# Mutating a nanobody against a Brevibacillus YopX family protein

Our target is a YopX family protein from Brevibacillus, and the sequence we use may be just one domain of it. The site spans helices, strands and loops, and it mixes hydrophobic side chains with arginines and lysines.

Here is the target: MLEIKFQLWDEIRKQMWTWEQLIALESNTGRKQFLYQAIVGPPKKRILRIYTGLKDRNGMEIYEGDIVPLVGLPITPEEIKAVVVYDTTKGRFLLSPVNCYLQNAGSGSWTGFDLQQAKFGKGVIGNIYENPDLLQVGGK

And here is the starting binder, a nanobody: QVQLQESGGGLVQPGGSLRLSCAASGDVDSIDDVGWYRQSPGKQRELVATIAGGVVTFHVYSVKGRFTISRENAKNAWYLQMNSLKPEDTGVYYCHAVTDDAEESWGQGTQVTVSS

Predicted complex (target, then binder):
């Protein structure tokens, strides 16, 4: 059974809402307050993050927009950071290295590695919403 | 439109307590969540706590365990209970509401001063 879960980034308050918090809201209010706003509200106010169905080596659930380190790549001996993205042209999640992520943003088509590569590194180290500093490539 | 009015600020000694109130009027049924912010002298306004749906709360690390946000549904009022107050908690505290259409409303602020 596919496990369907979300997290929600609140751009107004710079606050991440967990799935458990979203379920608590729906159970107690009888209204789809935050999910409804993510669907029909003004753009970039409340952003849904889809659970990929995969956990990292530490058992942490991997969500769209998570940042994971990659290891063992042939073209670089050092650990690089990648963003979890959904590629609409391939219909699947990918791990897009930060430099590729920054170049491809908004296109819906991403350059990256298979999501399964997330199992071989340290695991999730942050996300693009709470940790935008992880997207910096240089010291500028 | 939603109008907000804060009250309950004042002068208190370190270790003391205050309870801030935020009363809402206008289209109060449209409110999704309320947050308390504070602005310390010489700093930018910062989030302190959020309550959504009257039950789901968030508190920033610096106030966790000392401050509690809550709602009284029958009176369209929100509260910030502030215990174990420290001088660094000094500032103007603002109530902030976000509606189901993502419209924002701010109160005028209430002064909290923590000093000997």
């Amino acid at each position: 059974m596919l496990e369907i879960k979300f997290q929600l980034w609140d751009e107004i308050r710079k606050q991440m809402w967990t799935w458990e918090q979203l379920i608590a809201l729906e159970s107690n209010t009888g209204r789809k307050q935050f999910l409804y706003q993510a669907i029909v509200g003004p753009p970039k106010k409340r952003i849904l993050r889809i659970y990929t169905g995969l956990k990292d080596r530490n058992g942490m659930e991997i969500y769209e927009g998570d940042i994971v380190p990659l290891v063992g790549l042939p073209i670089t001996p050092e650990e690089i950071k990648a963003v979890v993205v959904y590629d609409t042209t391939k219909g699947r999640f990918l791990l897009s290295p930060v430099n590729c992520y920054l170049q491809n943003a908004g296109s819906g088509s991403w350059t990256g590695f298979d999501l399964q590569q997330a199992k071989f590194g340290k695991g999730v180290i942050g996300n693009i919403y709470e940790n935008p500093d992880l997207l910096q490539v240089g010291g500028k | 439109q939603v109008q907000l009015q804060e009250s309950g600020g004042g002068l208190v000694q370190p270790g003391g307590s205050l309870r801030l109130s935020c009363a809402a009027s206008g289209d109060v049924d449209s409110i999704d969540d309320v947050g308390w912010y504070r602005q310390s002298p010489g700093k930018q306004r910062e989030l302190v706590a959020t309550i959504a749906g009257g039950v789901v709360t968030f508190h920033v690390y610096s106030v966790k365990g000392r401050f509690t946000i809550s709602r009284e549904n029958a009176k369209n009022a929100w509260y910030l209970q502030m215990n174990s107050l420290k001088p660094e908690d000094t500032g103007v505290y603002y109530c902030h509401a976000v509606t189901d259409d993502a419209e924002e409303s701010w109160g005028q602020g209430t002064q909290v001063t923590v000093s000997s």

Every structure and binding effect we discuss is computed, and none is measured. Residues are numbered sequentially along each chain, without an antibody numbering scheme. In each trial, a script mutates the working design, meaning the best so far, and we compare the variant with it.

## Trial 1: H96->W + D100->Q

We begin in the binder's CDR3. H96 lies against target R13 and hydrogen-bonds to it, including through the backbone, while D100 only grazes target Q37.

This variant is predicted to bind far worse, so we keep the starting design. No reliable pose emerges. Tryptophan plausibly cannot reproduce histidine's polar fit to the arginine, but this trial cannot separate the two mutations.

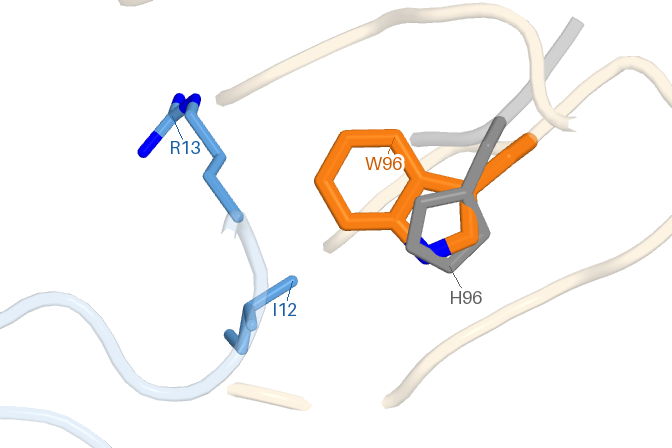
H96->W is shown with the old side chain in gray, the new one in orange, and target I12 and R13 in blue. Throughout, dashed lines are the polar contacts of just the one model drawn; some don't hold up in repeat predictions, and the text doesn't count them.

## Trial 2: D32->E + G53->I

Binder D32, in CDR1, forms a salt bridge with target R46. G53, in CDR2, brushes target L25 and T29.

With these mutations, the complex is expected to form far less readily, and we drop both. Its geometry is too uncertain to read. Both side chains grow, so crowding at either position is a possibility.

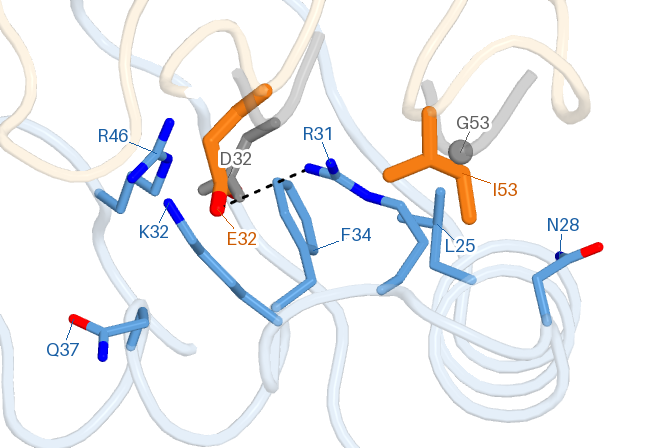
D32->E + G53->I appears among target residues including L25, F34 and R46.

## Trial 3: D33->S + F58->N

In CDR1, binder D33 makes salt bridges with target R13 and R46, but also sits near the like charge of target D10. In CDR2, F58 rests on target Q15.

With this pair present, the binder's modelled hold tightens, and the variant becomes the working design. S33 hydrogen-bonds to target R13, including through the backbone, while N58 has no lasting contact. Binder Y37 and L47, both in the framework, now pack against that arginine, and binder D100 gains a salt bridge with target R31. Serine may relieve repulsion while preserving a polar contact, though neither mutation is tested alone.

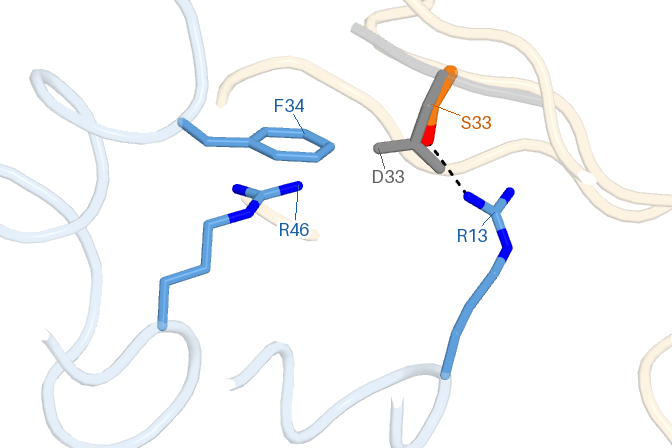
D33->S is drawn with target R13, F34 and R46.

## Trial 4: D100->Y

Back in CDR3, binder D100 now has that salt bridge to target R31 and a backbone hydrogen bond to target Q37.

The computed effect of D100->Y on binding is about neutral, so aspartate stays. The tyrosine lies against target K32 and Q37 and makes a backbone hydrogen bond with target R46. These contacts may roughly repay the lost charge pair.

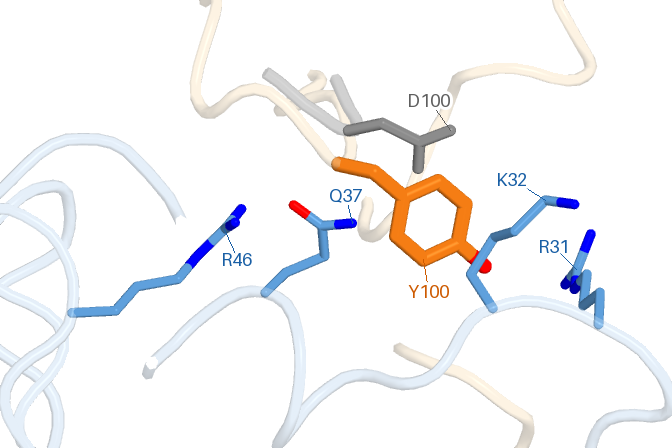
D100->Y is shown beside target R31, K32, Q37 and R46.

## Trial 5: E104->F

Further along CDR3, binder E104 leans on target I12. Here an aromatic ring replaces the acid.

When we examine predicted binding, the result is a large loss relative to the working design, and we keep glutamate. The variant cannot be placed with confidence, so contacts offer no explanation. A hydrophobic neighbor evidently does not guarantee that phenylalanine will suit a position.

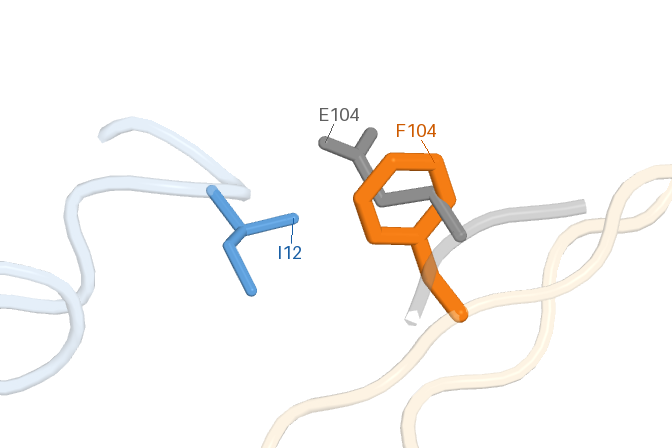
E104->F appears next to target I12.

## Trial 6: V34->R

Binder V34, in CDR1, makes only glancing contact with target R13.

So here's the deal with V34->R: it is predicted to bind far worse, and we discard it. There is no trustworthy pose to inspect. A long, positive side chain might repel the target's arginine, or it might disturb the nanobody's own packing.

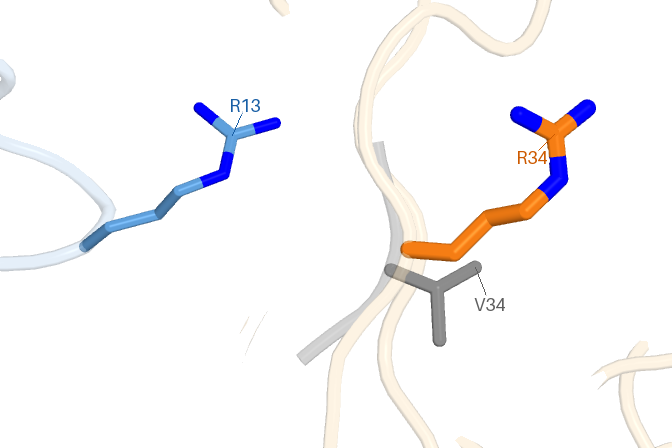
V34->R is drawn with target R13.

## Trial 7: D100->E

Binder D100 pairs with target R31 and has a backbone hydrogen bond to target Q37. Glutamate keeps the charge and adds a carbon.

For this variant, the modelled interface binds about the same, and the working design stands. E100 packs against target Q37 without the salt bridge, while binder D29 and I31 gain backbone hydrogen bonds to target K32. Together with the tyrosine result, this suggests that the salt bridge is replaceable.

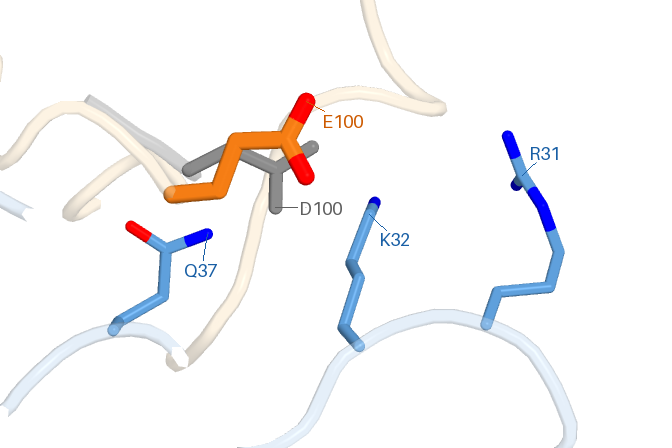
D100->E is shown with target R31, K32 and Q37.

## Trial 8: G53->H

Binder G53, which lightly touches target L25 and T29, now changes on its own.

If the binder undergoes G53->H, its complex is expected to form far less readily, so glycine remains. No convincing arrangement is found. This CDR2 position may lack room for a large side chain, or need a backbone shape that glycine allows. Either would also fit trial 2, which included isoleucine here.

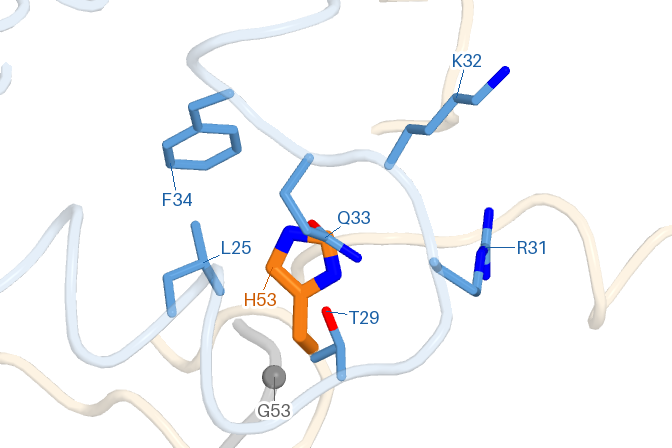
The G53->H variant is laid onto the earlier design's pose, near target residues including L25, T29 and F34.

## Trial 9: I31->R

In CDR1, binder I31 makes a backbone hydrogen bond with the target's R31, which happens to share its number.

With I31->R present, the predicted hold loosens greatly, and we keep isoleucine. The new arginine lies against target T29 and R31, bringing positive charges together. Binder D29 loses its backbone hydrogen bond to target R31, binder D32 its salt bridge to target R46, and binder Y37 its packing against target R13. Repulsion probably shifts the binder enough to disturb contacts well beyond the mutation.

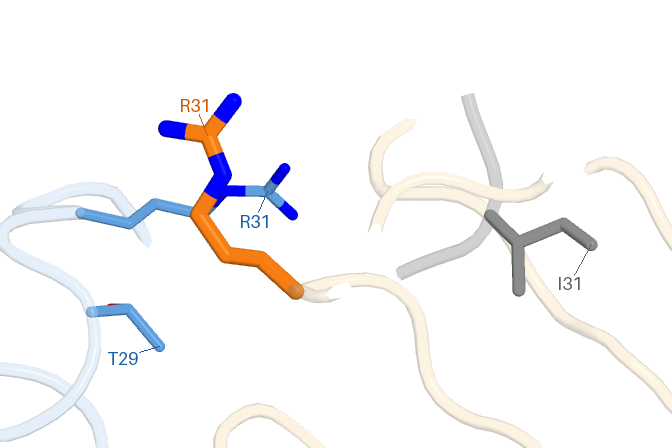
I31->R is shown with target T29 and R31, the old binder laid onto the new pose.

## Trial 10: D32->S + H59->M

Binder D32 rests on target F34 and pairs with target R46. H59, in CDR2, has no consistent contact with the target.

The computed effect of the pair is roughly neutral, and neither is carried forward. S32 still touches target F34 and hydrogen-bonds to target R46, while M59 finds no regular partner. Binder S33 and D100 lose backbone hydrogen bonds to target R13 and Q37, respectively, and binder L47 comes off target R13. Position 32 seems able to do without its charge, although the second mutation clouds that reading.

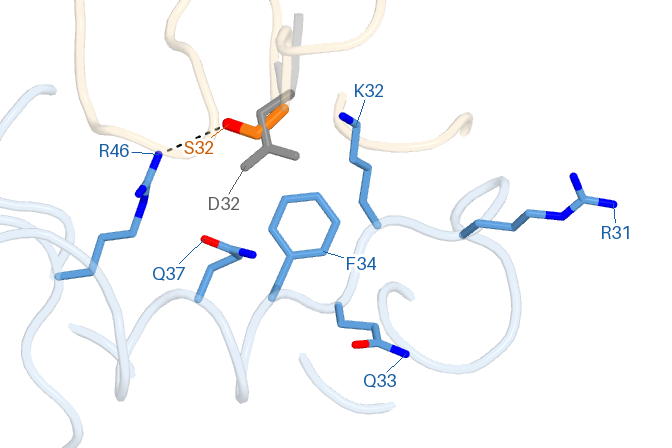
D32->S appears among target residues including F34, Q37 and R46.

## Trial 11: A52->M

Binder A52, in CDR2, sets its methyl group against target L25 and F34.

Looking at predicted binding for A52->M, we find a gain, and this becomes the working design. Methionine keeps both contacts and also reaches target W17. Binder D29 and D100 lose backbone hydrogen bonds to target R31 and Q37, respectively, and binder A102 no longer packs against target P42. The longer, flexible side chain likely fills the hydrophobic patch well enough to outweigh those losses.

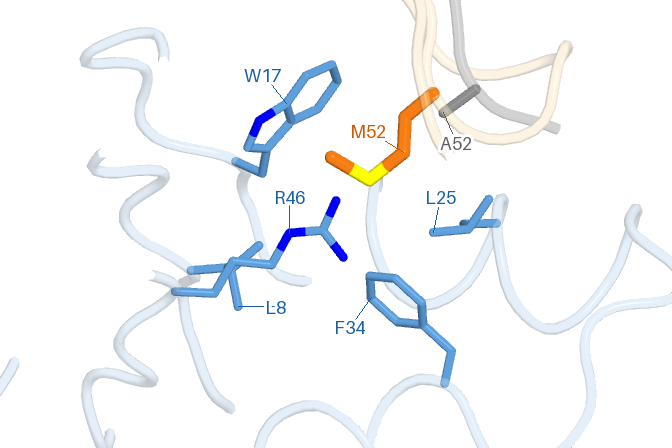
A52->M is drawn with target L8, W17, L25, F34 and R46.

## Trial 12: A102->D

In CDR3, binder A102 just skims target I12 and P43.

Here's how A102->D turns out: it is predicted to bind worse, so alanine stays. The aspartate touches target I12 and forms a salt bridge with target R46, while binder D32 switches from that arginine to target R13. Around target R13, binder S33 trades a backbone hydrogen bond for packing, and binder Y37 trades packing for a hydrogen bond to the target's backbone. The new acid appears to compete for an arginine that already has a partner, unsettling its surroundings.

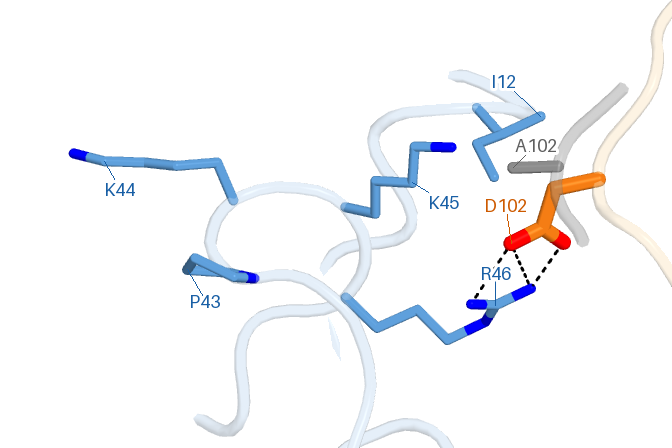
A102->D is shown with target I12, P43, K44, K45 and R46.

## Trial 13: G35->P

Binder G35, at the end of CDR1, has only marginal contact with target R13.

The G35->P variant is computed to bind far worse, and we leave it behind. Its position on the target is unresolved. Proline restricts the backbone and removes an amide hydrogen, so it may distort the strand that carries binder Y37.

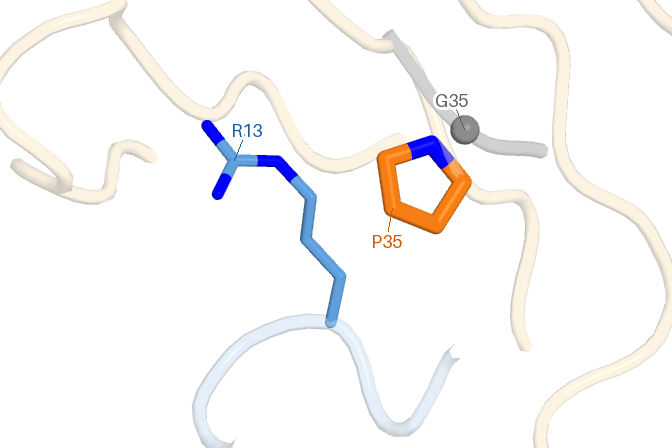
G35->P appears beside target R13.

## Trial 14: D32->F

In the working design, binder D32 forms salt bridges with target R31 and R46. Phenylalanine replaces that charge with a ring.

With D32->F, the complex is expected to form more readily, and we adopt it as the working design. F32 nestles against target F34, Q37, A38 and R46. Binder T50, D100 and A102 gain packing against target Q15, Q37 and P42, respectively. Meanwhile, binder M52 comes off target F34, and binder V55 off target L25 and N28.

Covering this surface with a ring seems worth more than the salt bridges, which must compete with water. That fits serine, which gives up the charge without adding bulk and comes out even in its pair. Glutamate tells us little, since it comes with a mutation at binder G53.

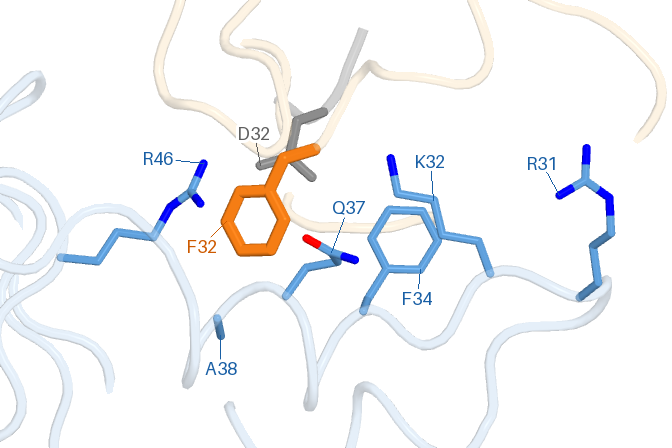
D32->F is drawn among target R31, K32, F34, Q37, A38 and R46.

## Trial 15: V55->A + A97->P

Binder V55, in CDR2, now only brushes target A24 and S27. A97, in CDR3, grazes target R13.

With both mutations present, the modelled hold loosens sharply, and we take neither. We have no dependable structure for the complex. Proline could distort the backbone beside binder H96, but a cost from trimming the valine cannot be excluded.

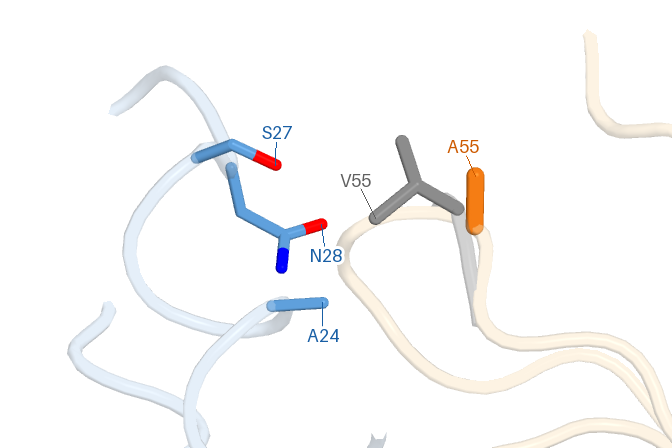
V55->A is shown with target A24, S27 and N28, the variant laid onto the earlier design's pose.

## Trial 16: G35->P

This mutation comes up again, now in a binder carrying F32. Binder G35 still makes only faint contact with target R13.

The predicted effect is strongly detrimental, and glycine stays. Once more, no pose is reliable. Seeing this in both backgrounds supports the idea that proline does not suit the local backbone.

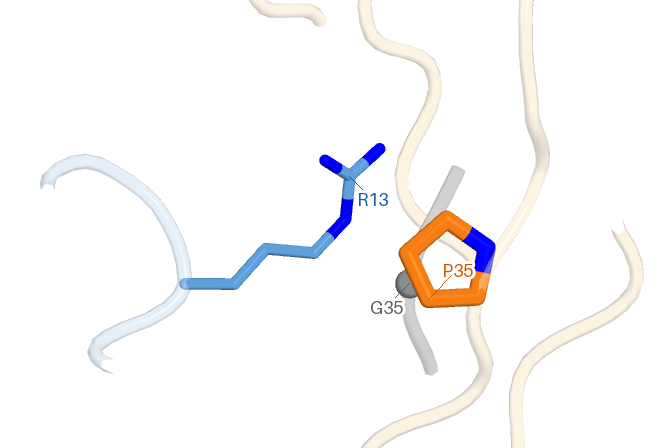
G35->P is drawn next to target R13.

## Trial 17: D29->T

In CDR1, binder D29 has a salt bridge with target R31 and a backbone hydrogen bond with target K32.

For computed binding, the result is approximate parity with the working design, which we retain. Threonine keeps the backbone hydrogen bond and loses the salt bridge, suggesting that this charge pair contributes little.

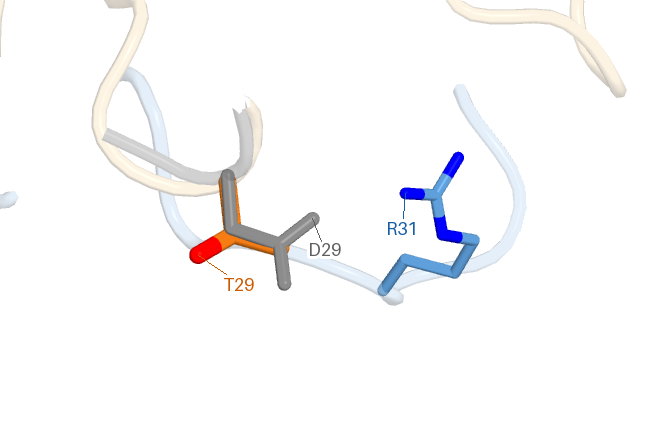
D29->T is shown beside target R31.

## The final design and what this target wants

The best design overall comes from trial 14 and carries D32->F + D33->S + A52->M + F58->N. It is predicted to bind far better than the start, with a confidently modelled interface.

Here is its sequence: QVQLQESGGGLVQPGGSLRLSCAASGDVDSIFSVGWYRQSPGKQRELVATIMGGVVTNHVYSVKGRFTISRENAKNAWYLQMNSLKPEDTGVYYCHAVTDDAEESWGQGTQVTVSS

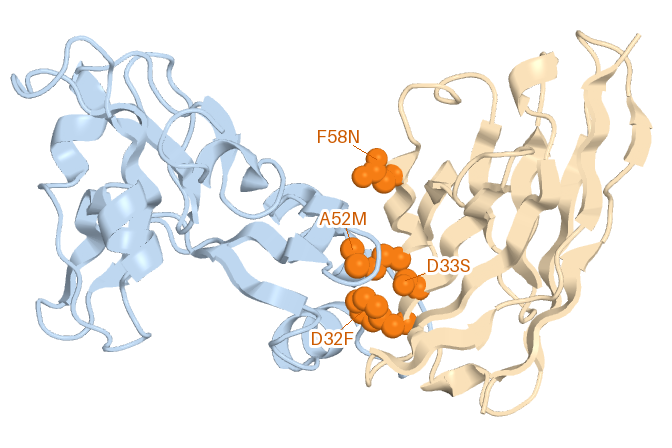
The whole final complex shows the target in pale blue and the binder in pale orange, with side chains that differ from the start as orange spheres.

The predictions favor a binder that surrounds target R13 with hydrogen bonds and packing. Binder S33 and H96 supply the polar contacts, while binder Y37, L47, T50 and V98 close around the arginine. A small, neutral, polar residue appears to suit binder position 33, though its gain is seen only alongside N58, which ends up against target W17.

They also favor hydrophobic bulk in particular places: an aromatic ring at binder position 32 against target F34, Q37, A38 and R46, and a flexible nonpolar chain at binder position 52 against target W17 and L25. Binder V56 shares that second patch. By contrast, binder positions 29 and 100 tolerate the single mutations tried, without predicted gain.

Finally, the predictions favor keeping the binder's G35, G53 and E104, and probably H96 and A97. They argue against arginine at binder positions 31 and 34, proline at 35, bulk at 53, phenylalanine at 104 and aspartate at 102. Although this site is rich in positive charge, the clearest predicted gains come from better packing, and an available salt bridge is not reason enough to add an acid.